Engineer: The target is an ArsR family transcriptional regulator from Azospirillum.

Target sequence: MSMSDQVRRVFDADRRLTCLRILCEGGGRASSSTLEKSLRLFSFGRVDRASTNADVRWLAAAGLVETEELRPDLLAVTISARGERVARGEEFIEGVSRPSRD

Starting minibinder: SELEYFKEALVIIFVIVFFSFIGKSKTKVSAEEVEEVASQFVEDPDSDDPDELFERAMGEMKKFAKKNGLDPEELEKAVRGLWKFAQENLERRQ

Modelled complex:
Amino acid sequence: MSMSDQVRRVFDADRRLTCLRILCEGGGRASSSTLEKSLRLFSFGRVDRASTNADVRWLAAAGLVETEELRPDLLAVTISARGERVARGEEFIEGVSRPSRD
Amino acid sequence: SELEYFKEALVIIFVIVFFSFIGKSKTKVSAEEVEEVASQFVEDPDSDDPDELFERAMGEMKKFAKKNGLDPEELEKAVRGLWKFAQENLERRQ
């Protein structure tokens, strides 16, 4: 695995944690378009529709969120109980950064 | 600027919290409509102090939540949680 792949994995892990914290703190539900806007403001690097959908799908496959397709390219996203634990640092999963102590 | 970051954060935070609480509610307000209303809450601050901006906007957010059948105190709790996150996030970037 190259160093550029390792850096990319860290950025992905940070973005995924940010997504979980937004959901967890915000009441547990959001649309994928609202998450995209949130990630653009709160994450480092470029965020677009494709990267947001990829993050959401990854989180869903890991059991950290559930999704419902409202229409093409628009998801309703709900954090799971496990996703809340990861957001709070109560559980660790490879692919999601650990939240900072602050 | 810091003030513009906090204005944008408050609008996004309110949209997130409002729709999380409204859920499958009887209201049919769209995300764009809520975003527009929230933008008015932060449009014309009298000071550069983000805490004053927040408290004034929070007052308007609670009124709007109540009009839409939401519990303004539970909504406030969620908004304050994300506000702390937005403050932490800005500090991390600096």
């Amino acid at each position: 695995m190259s160093m550029s792949d390792q850096v990319r994995r860290v950025f992905d892990a940070d973005r995924r944690l940010t997504c979980l914290r937004i959901l967890c703190e915000g009441g547990g539900r959001a649309s994928s378009s609202t998450l995209e806007k949130s990630l653009r403001l709160f994450s480092f690097g470029r965020v677009d529709r494709a990267s947001t959908n990829a993050d959401v799908r990854w989180l869903a496959a890991a059991g950290l969120v559930e999704t419902e397709e409202l229409r093409p390219d628009l998801l309703a996203v709900t954090i799971s109980a496990r996703g809340e634990r990861v957001a709070r640092g109560e559980e660790f999963i490879e692919g999601v950064s650990r939240p900072s102590r602050d | 600027s810091e003030l513009e970051y906090f204005k944008e954060a408050l609008v996004i935070i309110f949209v997130i919290v409002f729709f999380s609480f409204i859920g499958k509610s009887k209201t049919k307000v769209s995300a764009e409509e809520v975003e527009e209303v929230a933008s008015q809450f932060v449009e014309d601050p009298d000071s550069d102090d983000p805490d004053e901006l927040f408290e004034r906007a929070m007052g308007e957010m609670k009124k709007f939540a109540k009009k839409n059948g939401l519990d303004p105190e539970e909504l406030e709790k969620a908004v304050r949680g994300l506000w702390k996150f937005a403050q932490e996030n800005l500090e991390r970037r600096q």

Analyst: All structures and binding effects here come from computation, not measurement.

Engineer: Binder Glu8 touches target Leu41, while binder Arg93 hydrogen-bonds to the target's Leu41 and Ser43 backbone and rests on its Phe44. Tell me if changing glutamate 8 to methionine and arginine 93 to tyrosine compromises binding.

Analyst: Yes, predicted binding is compromised. Both side chains keep their packing partners, but Tyr93 makes neither hydrogen bond. Either change could be responsible, and the starting design remains the baseline.

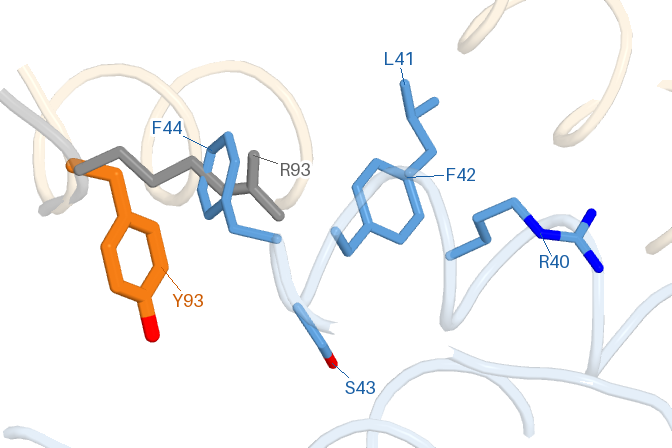
Arginine 93 to tyrosine near target Leu41, Ser43 and Phe44, with the old side chain gray, the new orange and the target's residues blue. Here and below, any dashes link polar atoms that lie close in one sampled model; the text follows the consensus of the predictions, so the two can differ.

Engineer: Binder Arg92 also rests on target Phe44. Does changing arginine 92 to lysine and arginine 93 to glutamine cost affinity?

Analyst: Yes, predicted affinity is lost. Gln93 hydrogen-bonds to target Ser43, but Lys92 finds no lasting partner. Neither covers the target's Phe44 ring, which may explain the decline.

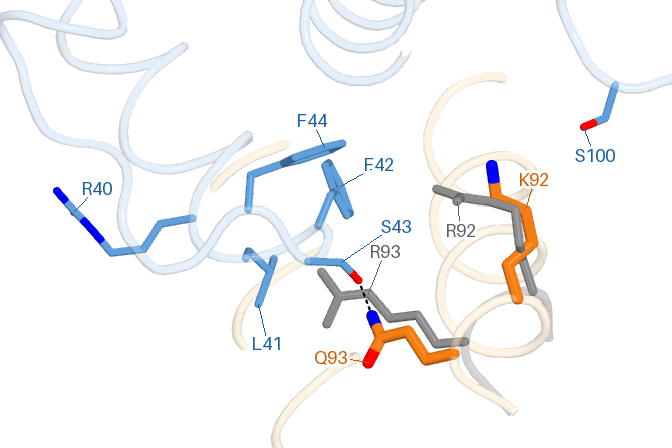
Arginine 92 to lysine and arginine 93 to glutamine near target Ser43 and Phe44.

Engineer: Binder Tyr5 lies against target Leu41 and Phe42, and binder Ala78 grazes target Glu25. What happens with tyrosine 5 to serine and alanine 78 to leucine?

Analyst: Binding is expected to fall sharply. Leu78 reaches target Gly27, but Ser5 loses contact, probably being too short and polar for that hydrophobic patch.

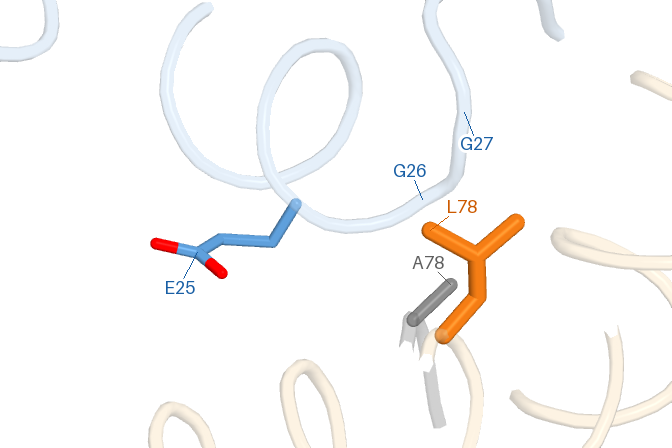
Alanine 78 to leucine beside target Glu25 through Gly27.

Engineer: Binder Gly81 skims target Glu25, and binder Leu82 sits against target Glu25 and Gly26. Tell me if glycine 81 to serine with leucine 82 to tyrosine hurts binding.

Analyst: Yes, the prediction is far worse. The binder cannot be placed reliably, so contacts offer no explanation.

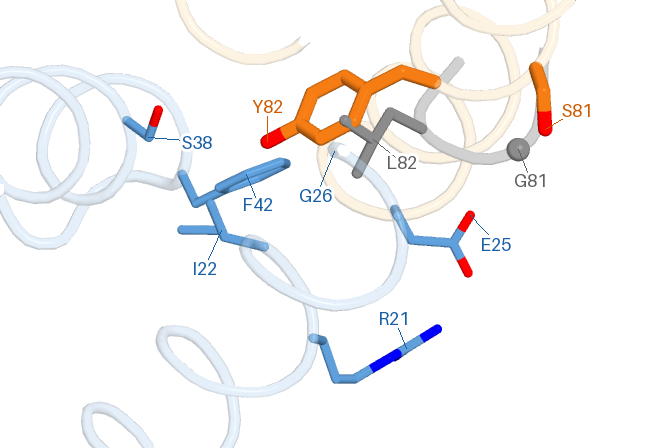
Glycine 81 to serine and leucine 82 to tyrosine near target Glu25 and Gly26.

Engineer: In the binder's fourth helix, Phe85 touches target Thr18, Arg21 and Phe42, while Asn89 touches that Phe42 and hydrogen-bonds to its backbone. Does phenylalanine 85 to leucine with asparagine 89 to leucine lose affinity?

Analyst: No, it gains a great deal of predicted affinity and becomes the baseline. Leu85 nestles against target Arg21 and Ile22, and Leu89 against target Phe42. Better hydrophobic fit plausibly outweighs the lost hydrogen bond, though neither change can take sole credit.

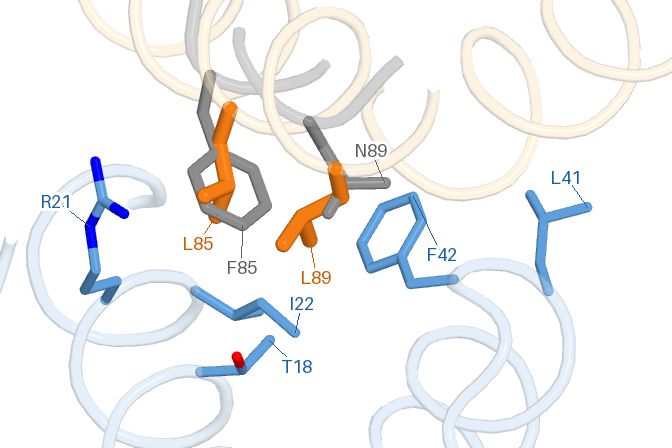
Phenylalanine 85 to leucine and asparagine 89 to leucine near target Arg21, Ile22 and Phe42.

Engineer: In the binder's first helix, Ala9 now brushes target Leu41 and Phe42, and Ser20 hydrogen-bonds to the target backbone at Gly27 and Arg29. What happens with alanine 9 to valine and serine 20 to valine?

Analyst: Modelled binding goes down. Val9 adds no firm contact, and Val20 touches the same partners without a hydroxyl to bond with. Binder Tyr5 also leaves target Phe42, so the cause is uncertain.

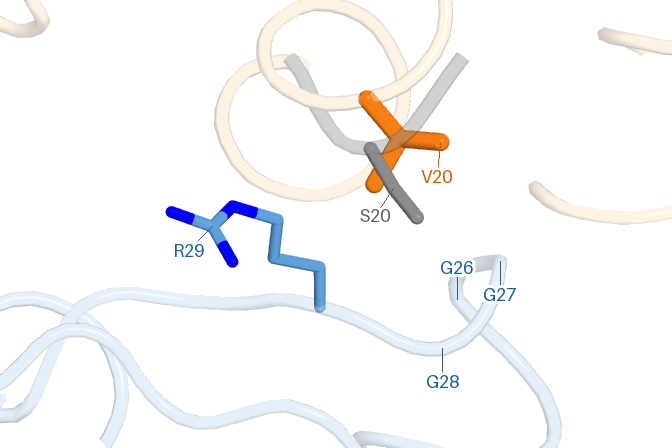
Serine 20 to valine beside target Gly26 through Arg29.

Engineer: Returning to the binder's contacts with target Leu41 and the Gly27 loop, tell me if glutamate 8 to valine with serine 20 to aspartate compromises binding.

Analyst: Yes, severely, in the prediction. Val8 keeps its partner, while Asp20 meets target Gly27 and Arg29 without hydrogen bonds. An unpaired carboxylate against the backbone may be costly.

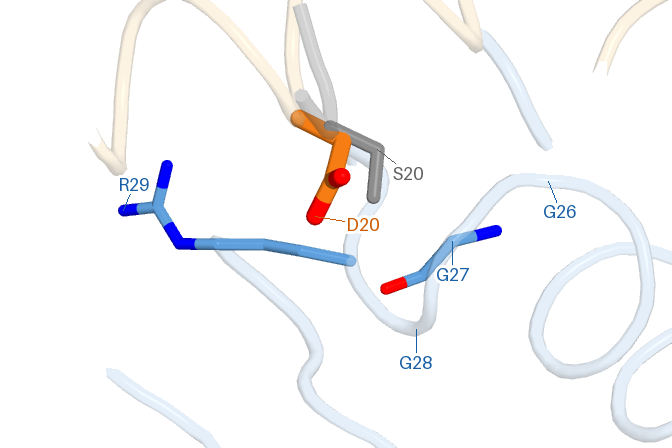
Serine 20 to aspartate beside target Gly26 through Arg29.

Engineer: Binder Val17 rests on target Gly26, and binder Glu8 on target Leu41. Does glutamate 8 to leucine with valine 17 to threonine lose affinity?

Analyst: Yes, computed affinity drops. Both contacts persist and explain little, although binder Arg93 loses a hydrogen bond to target Ser43.

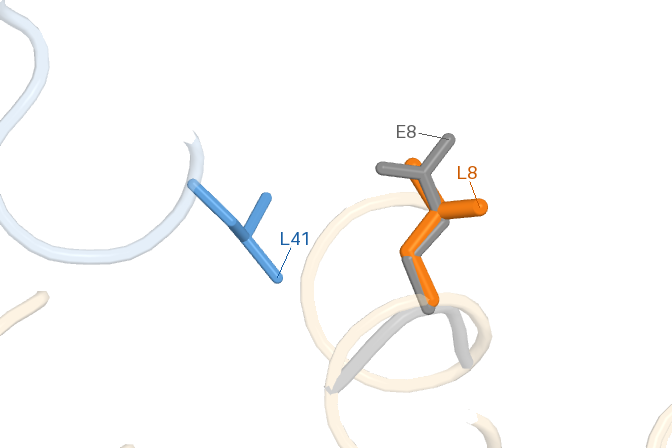
Glutamate 8 to leucine beside target Leu41.

Engineer: Binder Ala86 sits against target Phe42. What happens if alanine 86 to phenylalanine accompanies serine 20 to valine at the target's glycine loop?

Analyst: Binding is predicted to weaken. Val20 forfeits the backbone bonds, and Phe86 reaches target Ile22, Leu41 and Phe42. Binder Tyr5 loses that Phe42 contact, suggesting competition for space.

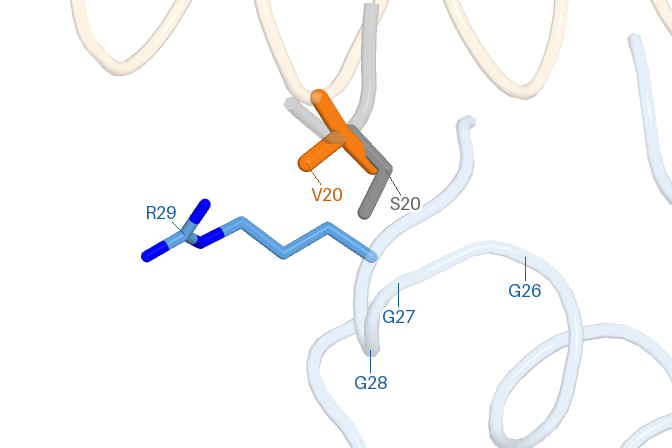
Serine 20 to valine near target Gly27 and Arg29.

Engineer: Binder Ile12 touches target Lys37, Ser38 and Leu41, and binder Glu88 forms a salt bridge with target Arg21. Tell me if isoleucine 12 to histidine with glutamate 88 to glutamine impairs binding.

Analyst: Yes, modelled binding suffers, even though His12 adds hydrogen bonds to target Thr34 and Ser38. Gln88 keeps only a hydrogen bond to its partner, and binder Glu35 loses its salt bridge with target Lys37. The missing charge pairs may outweigh the gains.

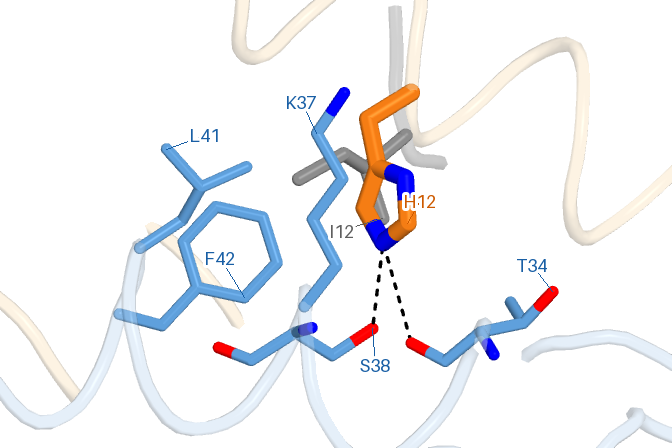
Isoleucine 12 to histidine among target Thr34, Lys37, Ser38 and Leu41.

Engineer: Binder Val17 touches target Gly26, whereas Lys24, in a binder loop, has no stable partner. Does valine 17 to glutamine with lysine 24 to asparagine lose affinity?

Analyst: No, predicted affinity is roughly preserved, and the baseline stands. Asn24 stays unengaged. Gln17 hydrogen-bonds to the target's Glu25 backbone, perhaps offsetting the backbone bonds that binder Ser20 loses.

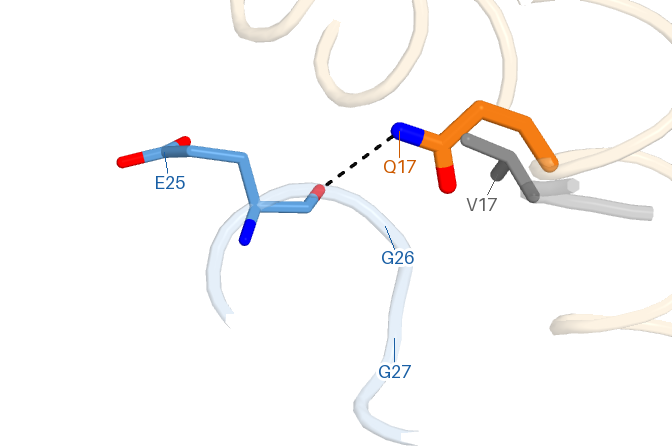
Valine 17 to glutamine beside target Glu25 through Gly27.

Engineer: Binder Tyr5 covers target Leu41 and Phe42, and binder Arg93 bonds to target Leu41 and Ser43. What happens with tyrosine 5 to arginine and arginine 93 to tyrosine?

Analyst: Expected binding goes down. Tyr93 lies against target Ser43 and Phe44, but Arg5 only grazes target Leu41. As with serine there, losing the aromatic cover may matter.

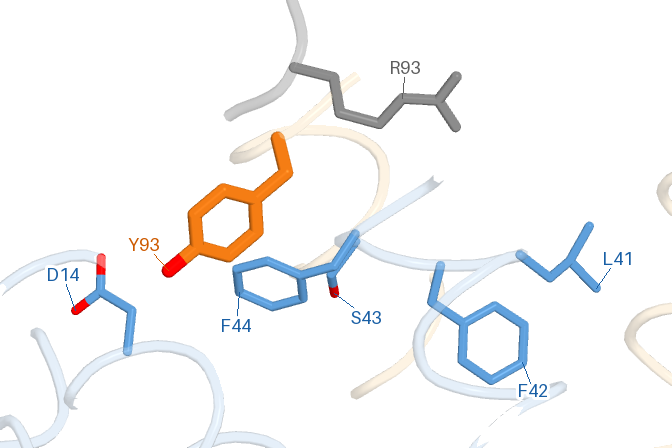
Arginine 93 to tyrosine near target Leu41 through Phe44.

Engineer: Binder Val17 and Ala86 meet target Gly26 and Phe42, respectively. Tell me if valine 17 to threonine with alanine 86 to leucine compromises binding.

Analyst: Yes, a large loss is predicted. Both keep their partners, but binder Tyr5 leaves target Phe42, possibly crowded out by the larger Leu86.

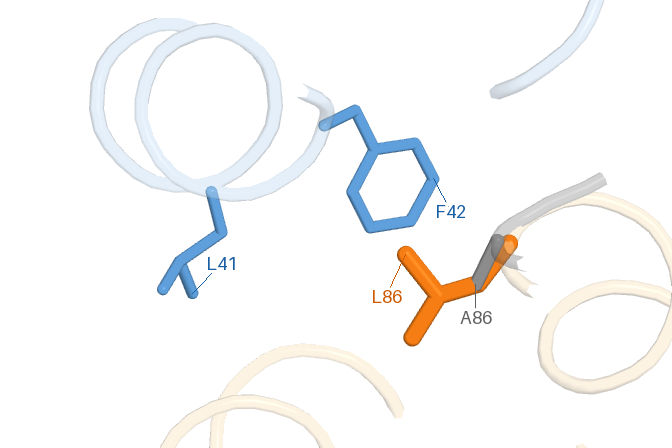
Alanine 86 to leucine beside target Leu41 and Phe42.

Engineer: Binder Phe19 brushes target Arg29, next to the backbone bonds made by binder Ser20. Does phenylalanine 19 to tyrosine with serine 20 to glutamine lose affinity?

Analyst: Yes, computed affinity falls steeply. Tyr19 touches target Arg29 and Ala30, and Gln20 keeps those bonds. Binder Val17 leaves target Gly26, but the contacts hardly account for so large a drop.

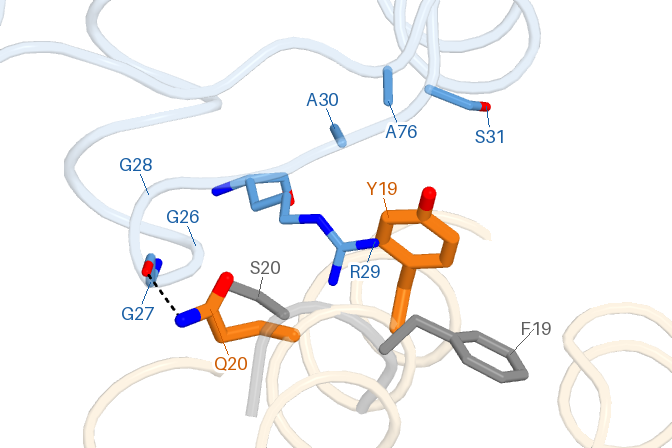
Phenylalanine 19 to tyrosine and serine 20 to glutamine near target Gly27, Arg29 and Ala30.

Engineer: Ala31, in the binder's second helix, has no regular partner, while binder Arg93 bonds to target Leu41 and Ser43. What happens with alanine 31 to glutamine and arginine 93 to histidine?

Analyst: Predicted binding goes up, making this design the baseline. Gln31 only skims target Thr34 and Lys37. His93 gives up the hydrogen bonds and settles on target Phe44, joined by binder Tyr5 and Leu90. Enclosing that ring may be the benefit, though the two changes are not separated.

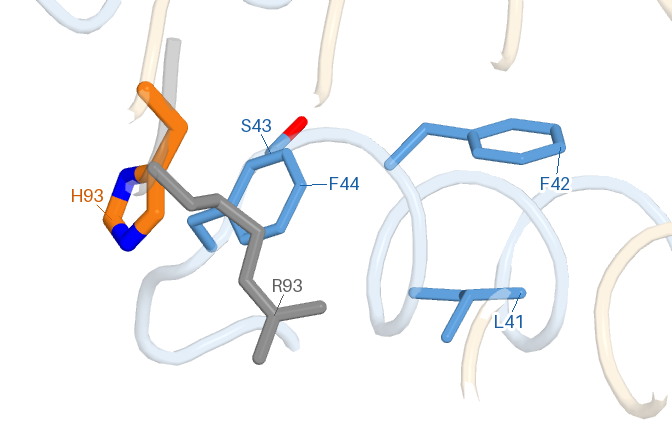
Arginine 93 to histidine near target Leu41 through Phe44.

Engineer: Binder Ile12 now touches target Ser38 and Leu41, and binder Ser20 bonds to the target's Gly27 backbone. Tell me if isoleucine 12 to valine with serine 20 to valine weakens binding.

Analyst: No, modelled binding is about the same, and the baseline stays. Val12 keeps target Ser38, Val20 meets target Gly27 and Arg29, and binder Phe19 gains target Arg29 and Ala30. The serine's hydrogen bond seems dispensable in this combination.

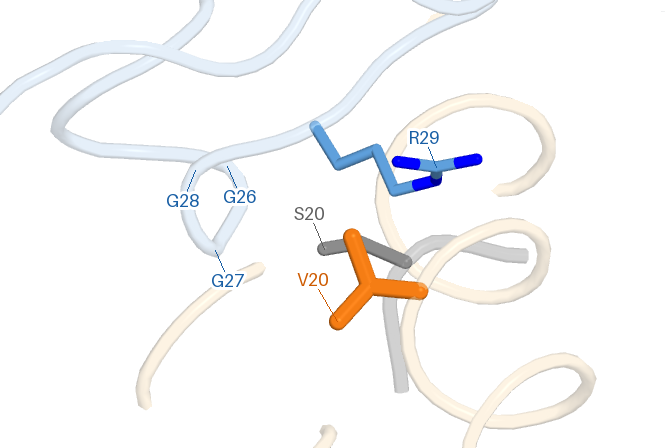
Serine 20 to valine alongside target Gly26 through Arg29.

Engineer: Binder Ala78 scarcely reaches target Glu25, and binder Ala86 abuts target Phe42. Does alanine 78 to arginine with alanine 86 to phenylalanine lose affinity?

Analyst: Yes, predicted affinity is much lower. Arg78 touches target Gly27, and Phe86 stays on target Phe42, but binder Tyr5 and Ala9 both lose that ring. Crowding is again plausible.

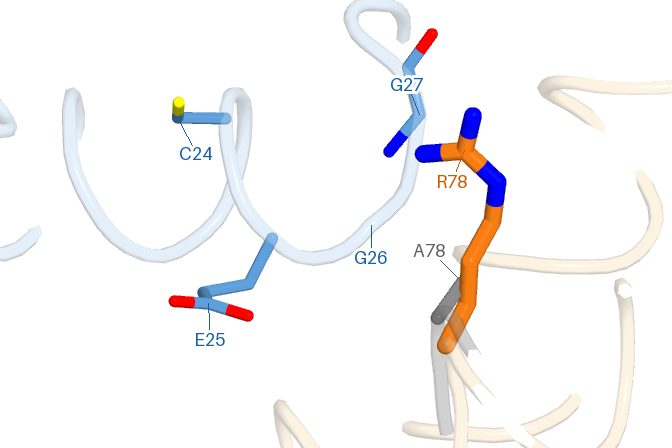
Alanine 78 to arginine near target Cys24 through Gly27.

Engineer: Binder Ile16 lies against target Gly26 and Thr34, and binder Leu90 against target Phe44. What happens with isoleucine 16 to glutamine and leucine 90 to isoleucine?

Analyst: Binding is expected to decline. Gln16 touches target Ala30 and Thr34 and hydrogen-bonds to target Ser38. Ile90 shifts from target Phe44 to Phe42, and binder Tyr5 loses both rings, which may cost more than the new bond returns.

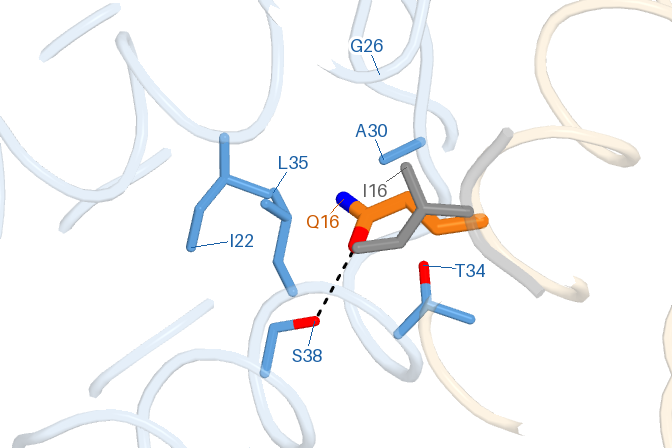
Isoleucine 16 to glutamine among target Gly26, Ala30, Thr34 and Ser38.

Engineer: With binder Ile12 on target Ser38 and Leu41, and binder Ala86 on target Phe42, tell me if isoleucine 12 to proline with alanine 86 to phenylalanine compromises binding.

Analyst: Yes, computed binding is far weaker. Pro12 makes only glancing contact, while Phe86 spreads over target Ile22, Ser38, Leu41 and Phe42, and binder Tyr5 loses both target rings. Proline lacks a backbone NH and may distort the first helix, compounding any crowding.

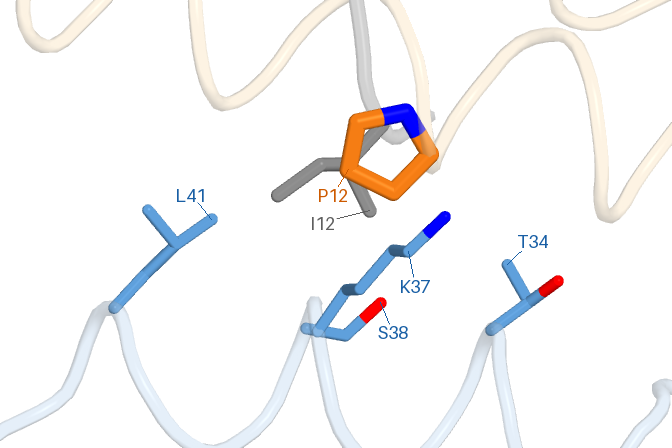
Isoleucine 12 to proline near target Thr34, Lys37, Ser38 and Leu41.

Engineer: Which design is best overall?

Analyst: The one carrying phenylalanine 85 to leucine, asparagine 89 to leucine, alanine 31 to glutamine and arginine 93 to histidine. It is predicted to bind far better than the start.

Final sequence: SELEYFKEALVIIFVIVFFSFIGKSKTKVSQEEVEEVASQFVEDPDSDDPDELFERAMGEMKKFAKKNGLDPEELEKAVRGLWKLAQELLERHQ

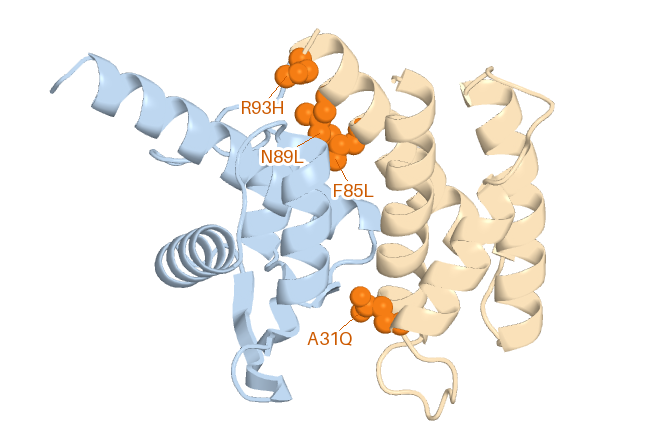
The final complex, with the target pale blue, the binder pale orange and the changed side chains as orange spheres.

Engineer: What does this target want from a binder?

Analyst: The predictions favor closely fitted hydrophobic side chains on the binder's first and fourth helices. Leucines at 82, 85, 89 and 90 cover target Ile22, Phe42 and Phe44. The binder's aromatic Tyr5 spans target Leu41 and both rings, with binder His93 also on Phe44. Aliphatic residues at binder positions 12, 16 and 17 meet target Ser38, Thr34 and Gly26, while a small, uncharged residue at 20 suits the target's glycine loop. Binder Glu35 and Glu88 pair with target Lys37 and Arg21.

Because the changes come in pairs, single-position lessons are inferences. Still, the predictions disfavor designs that enlarge binder Ala78 or Ala86, remove the ring at 5, put proline at 12, or place aspartate or glutamine at 20. They tend to favor keeping the packing around target Phe42 and Phe44 intact over adding contacts that disturb it.